Target, an RloB domain-containing protein from Bacillota: MTRNKKGKKGKRKIFILVEGKTEQMYFDCLRQQLRLSNVKIKTTVMKNSGRTWIEKAKLLIENDPSFRRDKATEVFVVFDKDEFTSNELKQMFKRAEEENFGIGFSNATFEIWLLAHFEAVTAKVLSKAAITNKLEVHLKNDYIKADSDQLDKMIKNLDLAVKNARSISEINFESQSTNIGELISNIRS

Starting design, a three-helix minibinder: DLSADDVIFMHQWGQRAWHSGVTVEELRAFVEAASARARAGESSPDDERELRSARAYLESRESQ

The predicted pose of the binder on its target:
């Protein structure tokens, strides 16, 4: 028996906090495909919010009637580098640490994680337009933000995406990175 | 003031401790031992970074 998880025998209670519709739809689709009944997706405002996003996040979690929050409840906040200045990112990380929130972070945008569902991604920075063009080649269609049909198709390749992003899975403010694959692997364990 | 690399490191350290199930008692013991080594001049820069992270996590745990 290991001592490292009280919840080893109990079900984990997980909140994923997002700001954008694409992230919301992605994690909603993921939750449904993986049948993660222990996961809740909440939308909250983080950009330019100072301390208020923490209090809003805590209220969203405390007021959720489905989960009955307890001390073992886990919270992950998901955000992109290009939404924030360097100082704002440092404050986001400090506040997440104060509340024991996990972080899902993509440099520069979440779409680099989406691209990983089709091809290997590296630290070489791609522009938003380059990422969109590559996605459209794979989709054989226009990329439509927050489209559940496109996101459902991508998620069928989830295990491939984790592999494709592994070399850039550490949080990095200065180069292309995404730890979303590690976050998802954590949630599934 | 802390660098970007330091805040990332502190965050990741706290998340590993949380998911490993480190108790408050184990955390206090770790902080006490690491602090003693630092006072004795037996800490590398990496050790001091880890100690700073552990102290921040302990404060978070004790304030809840």
């Amino acid at each position: 028996m290991t001592r490292n998880k009280k919840g080893k025998k109990g079900k984990r209670k997980i909140f994923i906090l997002v700001e954008g519709k694409t992230e919301q739809m992605y994690f909603d689709c993921l939750r449904q495909q993986l049948r993660l009944s222990n996961v809740k997706i909440k939308t909250t405002v983080m950009k330019n919010s100072g301390r208020t996003w923490i209090e809003k996040a805590k209220l969203l979690i405390e007021n959720d009637p489905s989960f009955r929050r307890d001390k073992a409840t886990e919270v992950f906040v998901v955000f992109d580098k290009d939404e924030f200045t360097s100082n704002e990112l440092k404050q986001m990380f400090k506040r997440a640490e104060e509340e024991n929130f996990g972080i899902g972070f993509s440099n520069a945008t979440f779409e680099i994680w989406l691209l990983a569902h089709f091809e290997a991604v590296t630290a070489k920075v791609l522009s938003k337009a380059a990422i969109t063009n590559k996605l459209e080649v794979h989709l054989k269609n226009d990329y439509i933000k927050a489209d559940s049909d496109q996101l459902d198709k991508m998620i069928k390749n989830l295990d491939l995406a984790v592999k494709n992003a592994r070399s850039i899975s550490e949080i990095n403010f200065e180069s292309q990175s995404t730890n979303i694959g590690e976050l998802i692997s954590n949630i599934r364990s | 003031d802390l660098s970007a690399d330091d805040v990332i490191f502190m965050h990741q350290w706290g998340q590993r401790a949380w998911h490993s199930g480190v108790t408050v008692e184990e955390l206090r013991a770790f902080v006490e031992a690491a602090s003693a080594r630092a006072r004795a001049g037996e800490s590398s820069p990496d050790d001091e970074r880890e100690l700073r992270s552990a102290r921040a996590y302990l404060e978070s745990r004790e304030s809840q």

The binder's first helix lies across a hydrophobic patch formed by target F93, I103, I171 and F173, bordered by K90 and K94. All structures and outcomes here come from computation, not measurement. Below, mutated residues are the binder's, and the residues they touch are the target's.

## Variant 1

What do H19→S and S60→F do, given that H19 grazes E74 and N186, and S60 grazes E97, E98 and N100?

Predicted affinity rises, and both are kept. F60 rests against E99 and N100, while S19 only brushes K6. Binder Q15 gains a hydrogen bond to target N100. The ring may help by burying more surface, though its effect is not isolated.

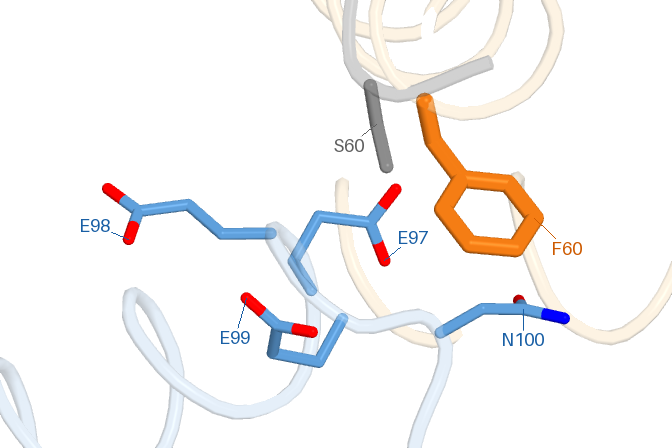
S60→F near target E97 to N100, with the old side chain gray, the new orange and target residues blue. Only one of the repeated predictions is pictured each time, with dashes for its possible hydrogen bonds; the discussion ignores those that don't recur across predictions.

## Variant 2

Q15 hydrogen-bonds to N100, E26 skims M1, and S20 and G21 lack steady contacts. What follows from Q15→R, S20→K, G21→L and E26→V?

Computed binding goes down sharply, leaving no reliable model of the complex. Possibly the loop needs glycine's flexibility.

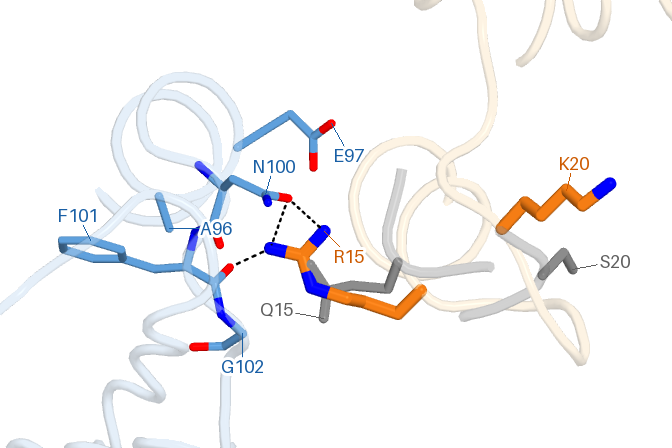
Q15→R and S20→K, with target E97, N100 and G102.

## Variant 3

How do Q12→I and E26→M fare, where the old residues just reach I171 and M1, respectively?

The variant ranks far lower, and its placement is uncertain. Such faint contacts do not explain the drop.

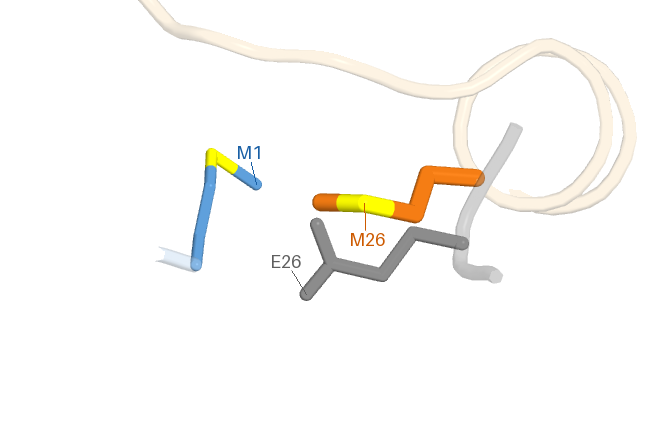
E26→M beside target M1.

## Variant 4

D1 forms a salt bridge with K94, A4 meets F173, V7 lies against K90, F93 and K94, and F60 covers E99 and N100. What about D1→W, A4→M, V7→E and F60→T?

The predicted effect is strongly negative, with no dependable binding mode. Losing a salt bridge and putting a charge beside target F93 are plausible causes.

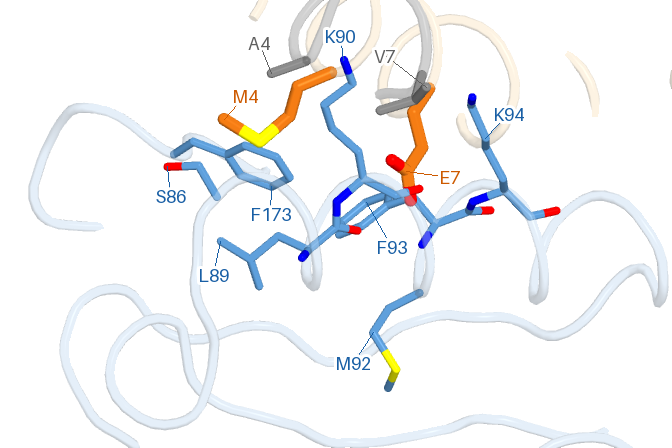
V7→E and A4→M overlaid on the earlier pose, near target K90, F93, K94 and F173.

## Variant 5

L2 makes a backbone hydrogen bond to K90, A4 contacts F173, M10 contacts E97, and Y57 brushes E97 and N100. Where do L2→I, A4→T, M10→R and Y57→L lead?

Predicted affinity falls steeply, and the contacts are unclear. Polar, branched threonine may fit poorly against target F173.

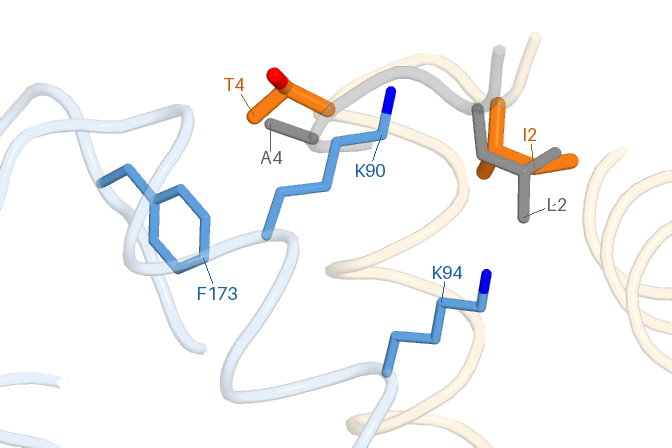
A4→T and L2→I, with target K90, K94 and F173.

## Variant 6

S19 lightly touches K6, as Y57 does E97 and N100. What comes of S19→H and Y57→Q?

Computed binding goes up, making this the best design so far. Q57 hydrogen-bonds to N100, while H19 grazes E74, F76 and N186. Pairing two amides is a likely contributor.

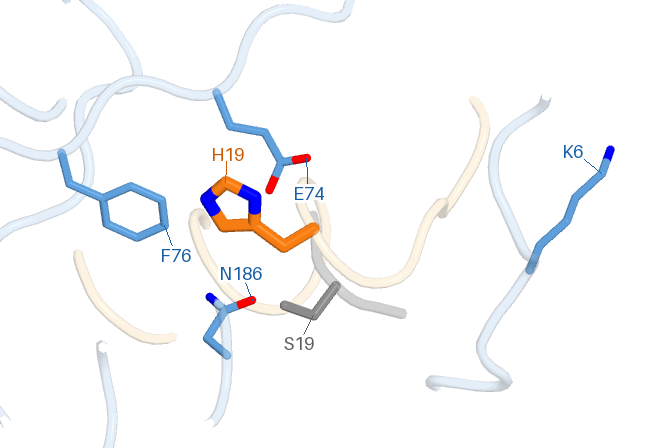
S19→H among target K6, E74, F76 and N186.

## Variant 7

Q15 bonds to N100 and contacts G102, while F60 lies on E99 and N100. How does the design respond to Q15→V and F60→S?

It ranks much lower and cannot be placed reliably. Here, shortening both side chains may remove too much support around target N100.

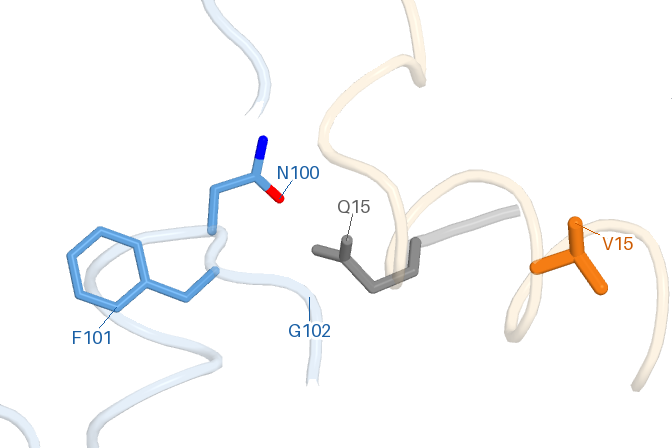
Q15→V overlaid on the earlier pose, beside target N100, F101 and G102.

## Variant 8

E26 has no steady partner, and Q57 bonds to N100. What is the effect of E26→D and Q57→R?

Predicted affinity falls. R57 forms a salt bridge with E97 and D26 stays free, but target N100 loses its hydrogen bonds from binder positions 57 and 15. An exposed charge pair may not repay that loss.

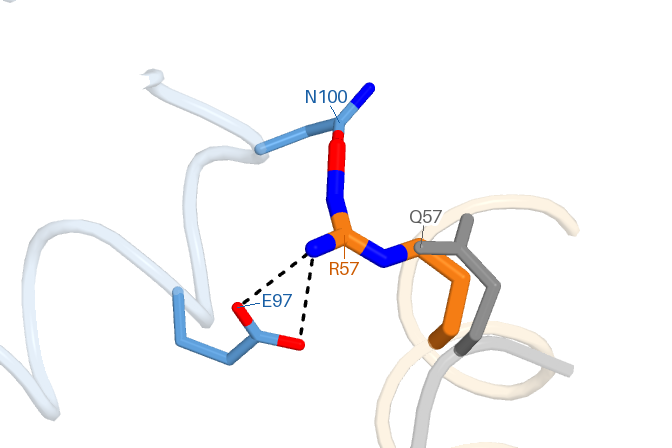
Q57→R with target E97 and N100.

## Variant 9

L2 bonds to K90, F60 meets E99 and N100, and R16 and A17 hold no lasting contact. What happens with L2→R, R16→Y, A17→G and F60→R?

Computed binding goes far down, with no trustworthy arrangement of the chains. Glycine may destabilize the first helix.

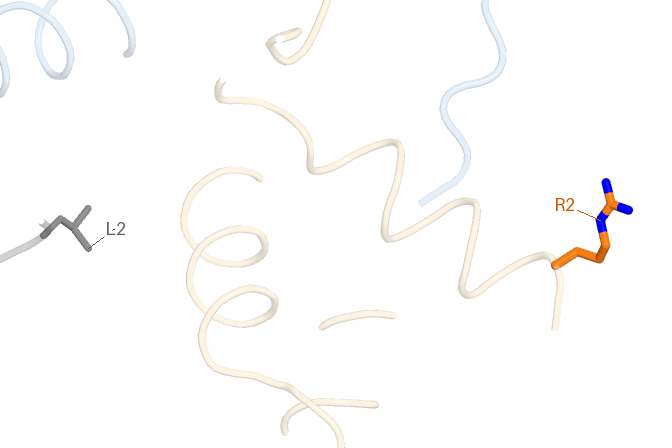
L2→R overlaid on the earlier pose, with no target residue close enough to draw.

## Variant 10

L2 bonds to K90, H11 sits against F93, G102 and I103, W18 leans on N100, and H19 skims E74, F76 and N186. How do L2→S, H11→Q, W18→R and H19→R compare?

The predicted effect is large and negative. S2 loses its contact, Q11 keeps histidine's neighbors and bonds to the F101 backbone, R18 bonds to N100, and R19 contacts N186. New hydrogen bonds may not make up for losing two rings and the link to target K90.

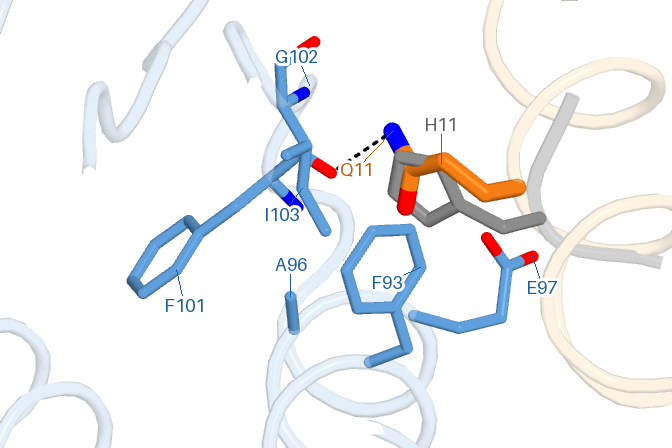
H11→Q among target F93, F101, G102 and I103.

## Variant 11

V7 contacts K90, F93 and K94, while H19 just reaches E74, F76 and N186. What do V7→L and H19→R bring?

Predicted affinity rises, and both carry forward. R19 lies against N186 and hydrogen-bonds to it, although binder L7 and H11 lose contact with target F93. Arginine's longer reach may account for the gain.

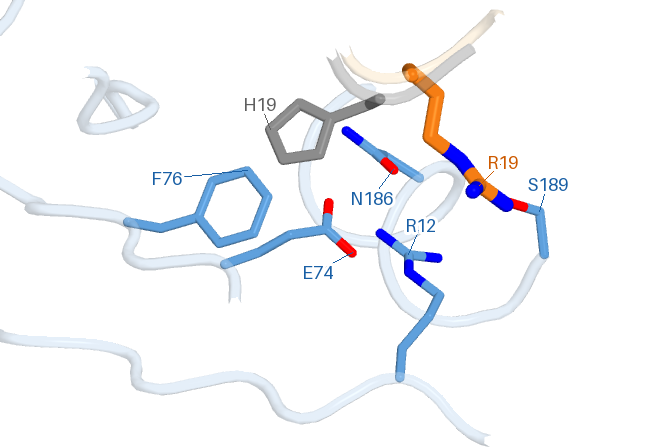
H19→R near target R12, E74, F76 and N186.

## Variant 12

Q15 touches G102, F30 has no steady target contact, Q57 bonds to N100, and F60 covers E99 and N100. What results from Q15→N, F30→L, Q57→Y and F60→V?

This ranks far below the best design so far, with an uncertain binding mode. Disturbing several neighbors of target N100 could be responsible.

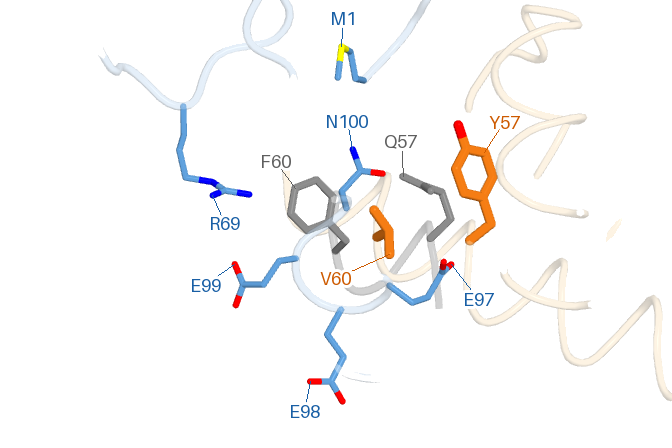
F60→V and Q57→Y, with target E97 to N100.

## Variant 13

L7 contacts K90 and K94, Q15 meets G102, F30 lacks a target partner, and F60 rests on E99 and N100. What about L7→V, Q15→V, F30→M and F60→S?

The predicted effect is positive, and all four stay. V7 contacts K90, V15 meets N100, and S60 hydrogen-bonds to the E98 backbone. Binder H11 gains target F93, A96 and E97, suggesting a snugger fit.

This sequence differs from variant 7 only by R19 and M30, which still lacks a target partner. The value of V15 and S60 thus appears to depend on context.

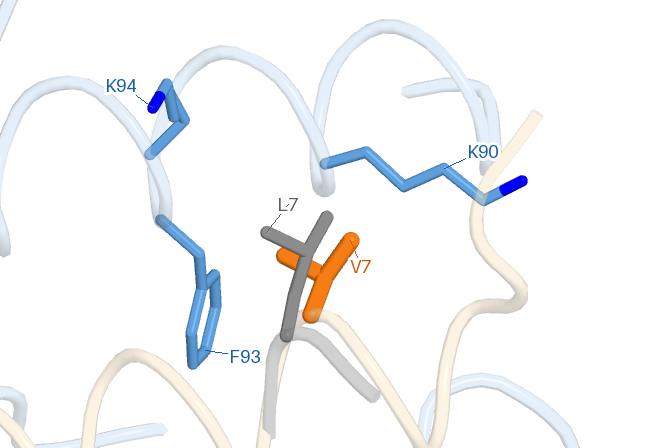
L7→V beside target K90, F93 and K94.

## Variant 14

R19 now forms a salt bridge with E74, close to the like-charged R12, and S20 brushes R3 and N4. How do R19→G and S20→Y fare?

Predicted affinity falls sharply, and no clear complex emerges. Glycine removes the charge pair and may fray the helix end.

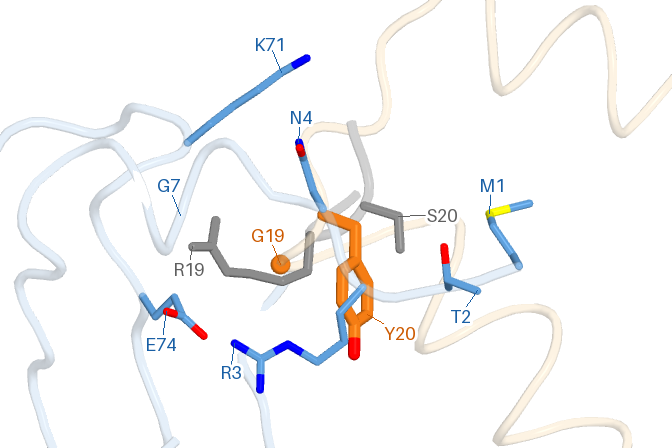
R19→G and S20→Y overlaid on the earlier pose, near target R3, N4, K71 and E74.

## Variant 15

V15 rests on N100, and E48 has no regular contact. What follows from V15→Q and E48→R?

Computed binding goes down greatly. Q15 contacts G102, R48 stays free, and binder H11 loses target A96, E97 and a hydrogen bond to the F101 backbone. Glutamine, present in earlier best designs, may shift the helix here, though the charge reversal could also matter.

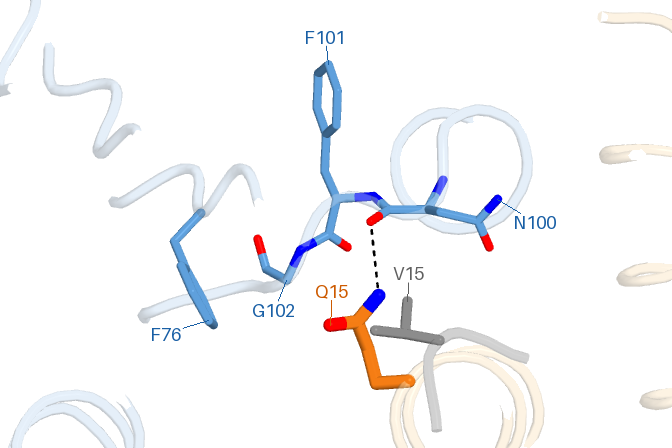
V15→Q with target F76, N100, F101 and G102.

## Variant 16

L2 and V7 engage K90, R16 has no steady partner, and S20 grazes R3 and N4. Where do L2→D, V7→I, R16→H and S20→N leave the design?

It ranks far lower, without a reliable placement. The old contacts single out no cause.

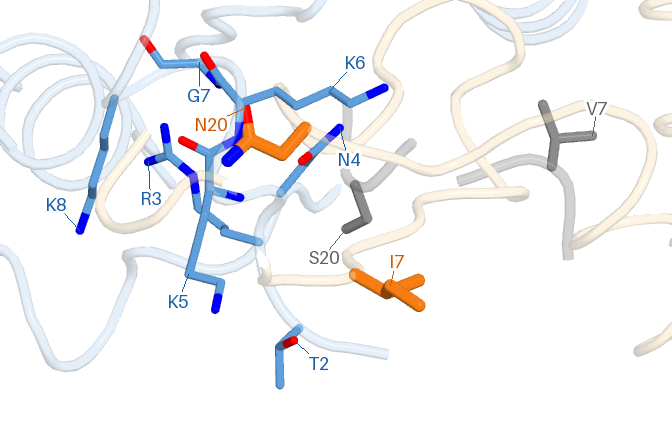
V7→I and S20→N overlaid on the earlier pose, with target T2 to K8.

## Variant 17

L2 bonds to K90, H11 nestles by F93 and bonds to F101, Q12 skims I171, and V22 holds no lasting contact. What do L2→K, H11→N, Q12→F and V22→W do?

The predicted effect is strongly negative, and the new contacts are uncertain. Asparagine may be too small to fill histidine's niche.

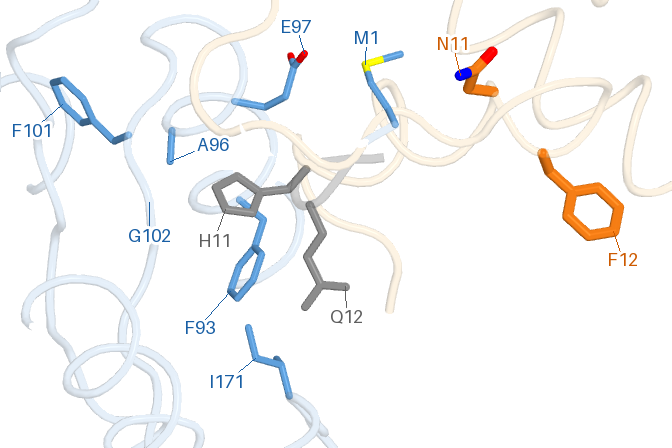
H11→N and Q12→F overlaid on the earlier pose, near target F93, F101 and I171.

## What the target wants

Variant 13 is the best overall, ranking far above the start: DLSADDVIFMHQWGVRAWRSGVTVEELRAMVEAASARARAGESSPDDERELRSARAQLESRESQ

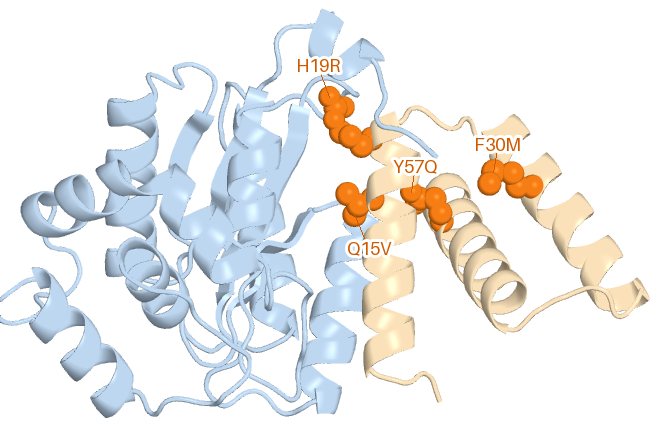
The final complex, with the target pale blue, the binder pale orange and side chains that differ from the start as orange spheres.

The predictions favor a hydrophobic face on the first helix: A4 against target F173, V7 against target K90, and the never-varied I8 against target F93, I171 and F173. Binder H11 supplies a ring that both fits among target F93, A96, E97, G102 and I103 and hydrogen-bonds to the F101 backbone.

Around target N100, they favor nonpolar contact from binder V15 and W18 and an amide at position 57. At the edges, binder R19 pairs with target E74, S60 bonds to the target E98 backbone, and L2 makes a backbone hydrogen bond to target K90. The preferences at binder positions 15 and 60 appear to depend on the remaining sequence.

The predictions disfavor variants that put glycine in the first helix, add charge to its hydrophobic face, or replace A4, H11 or W18. Every variant combines mutations, so each of these single-position lessons remains an inference.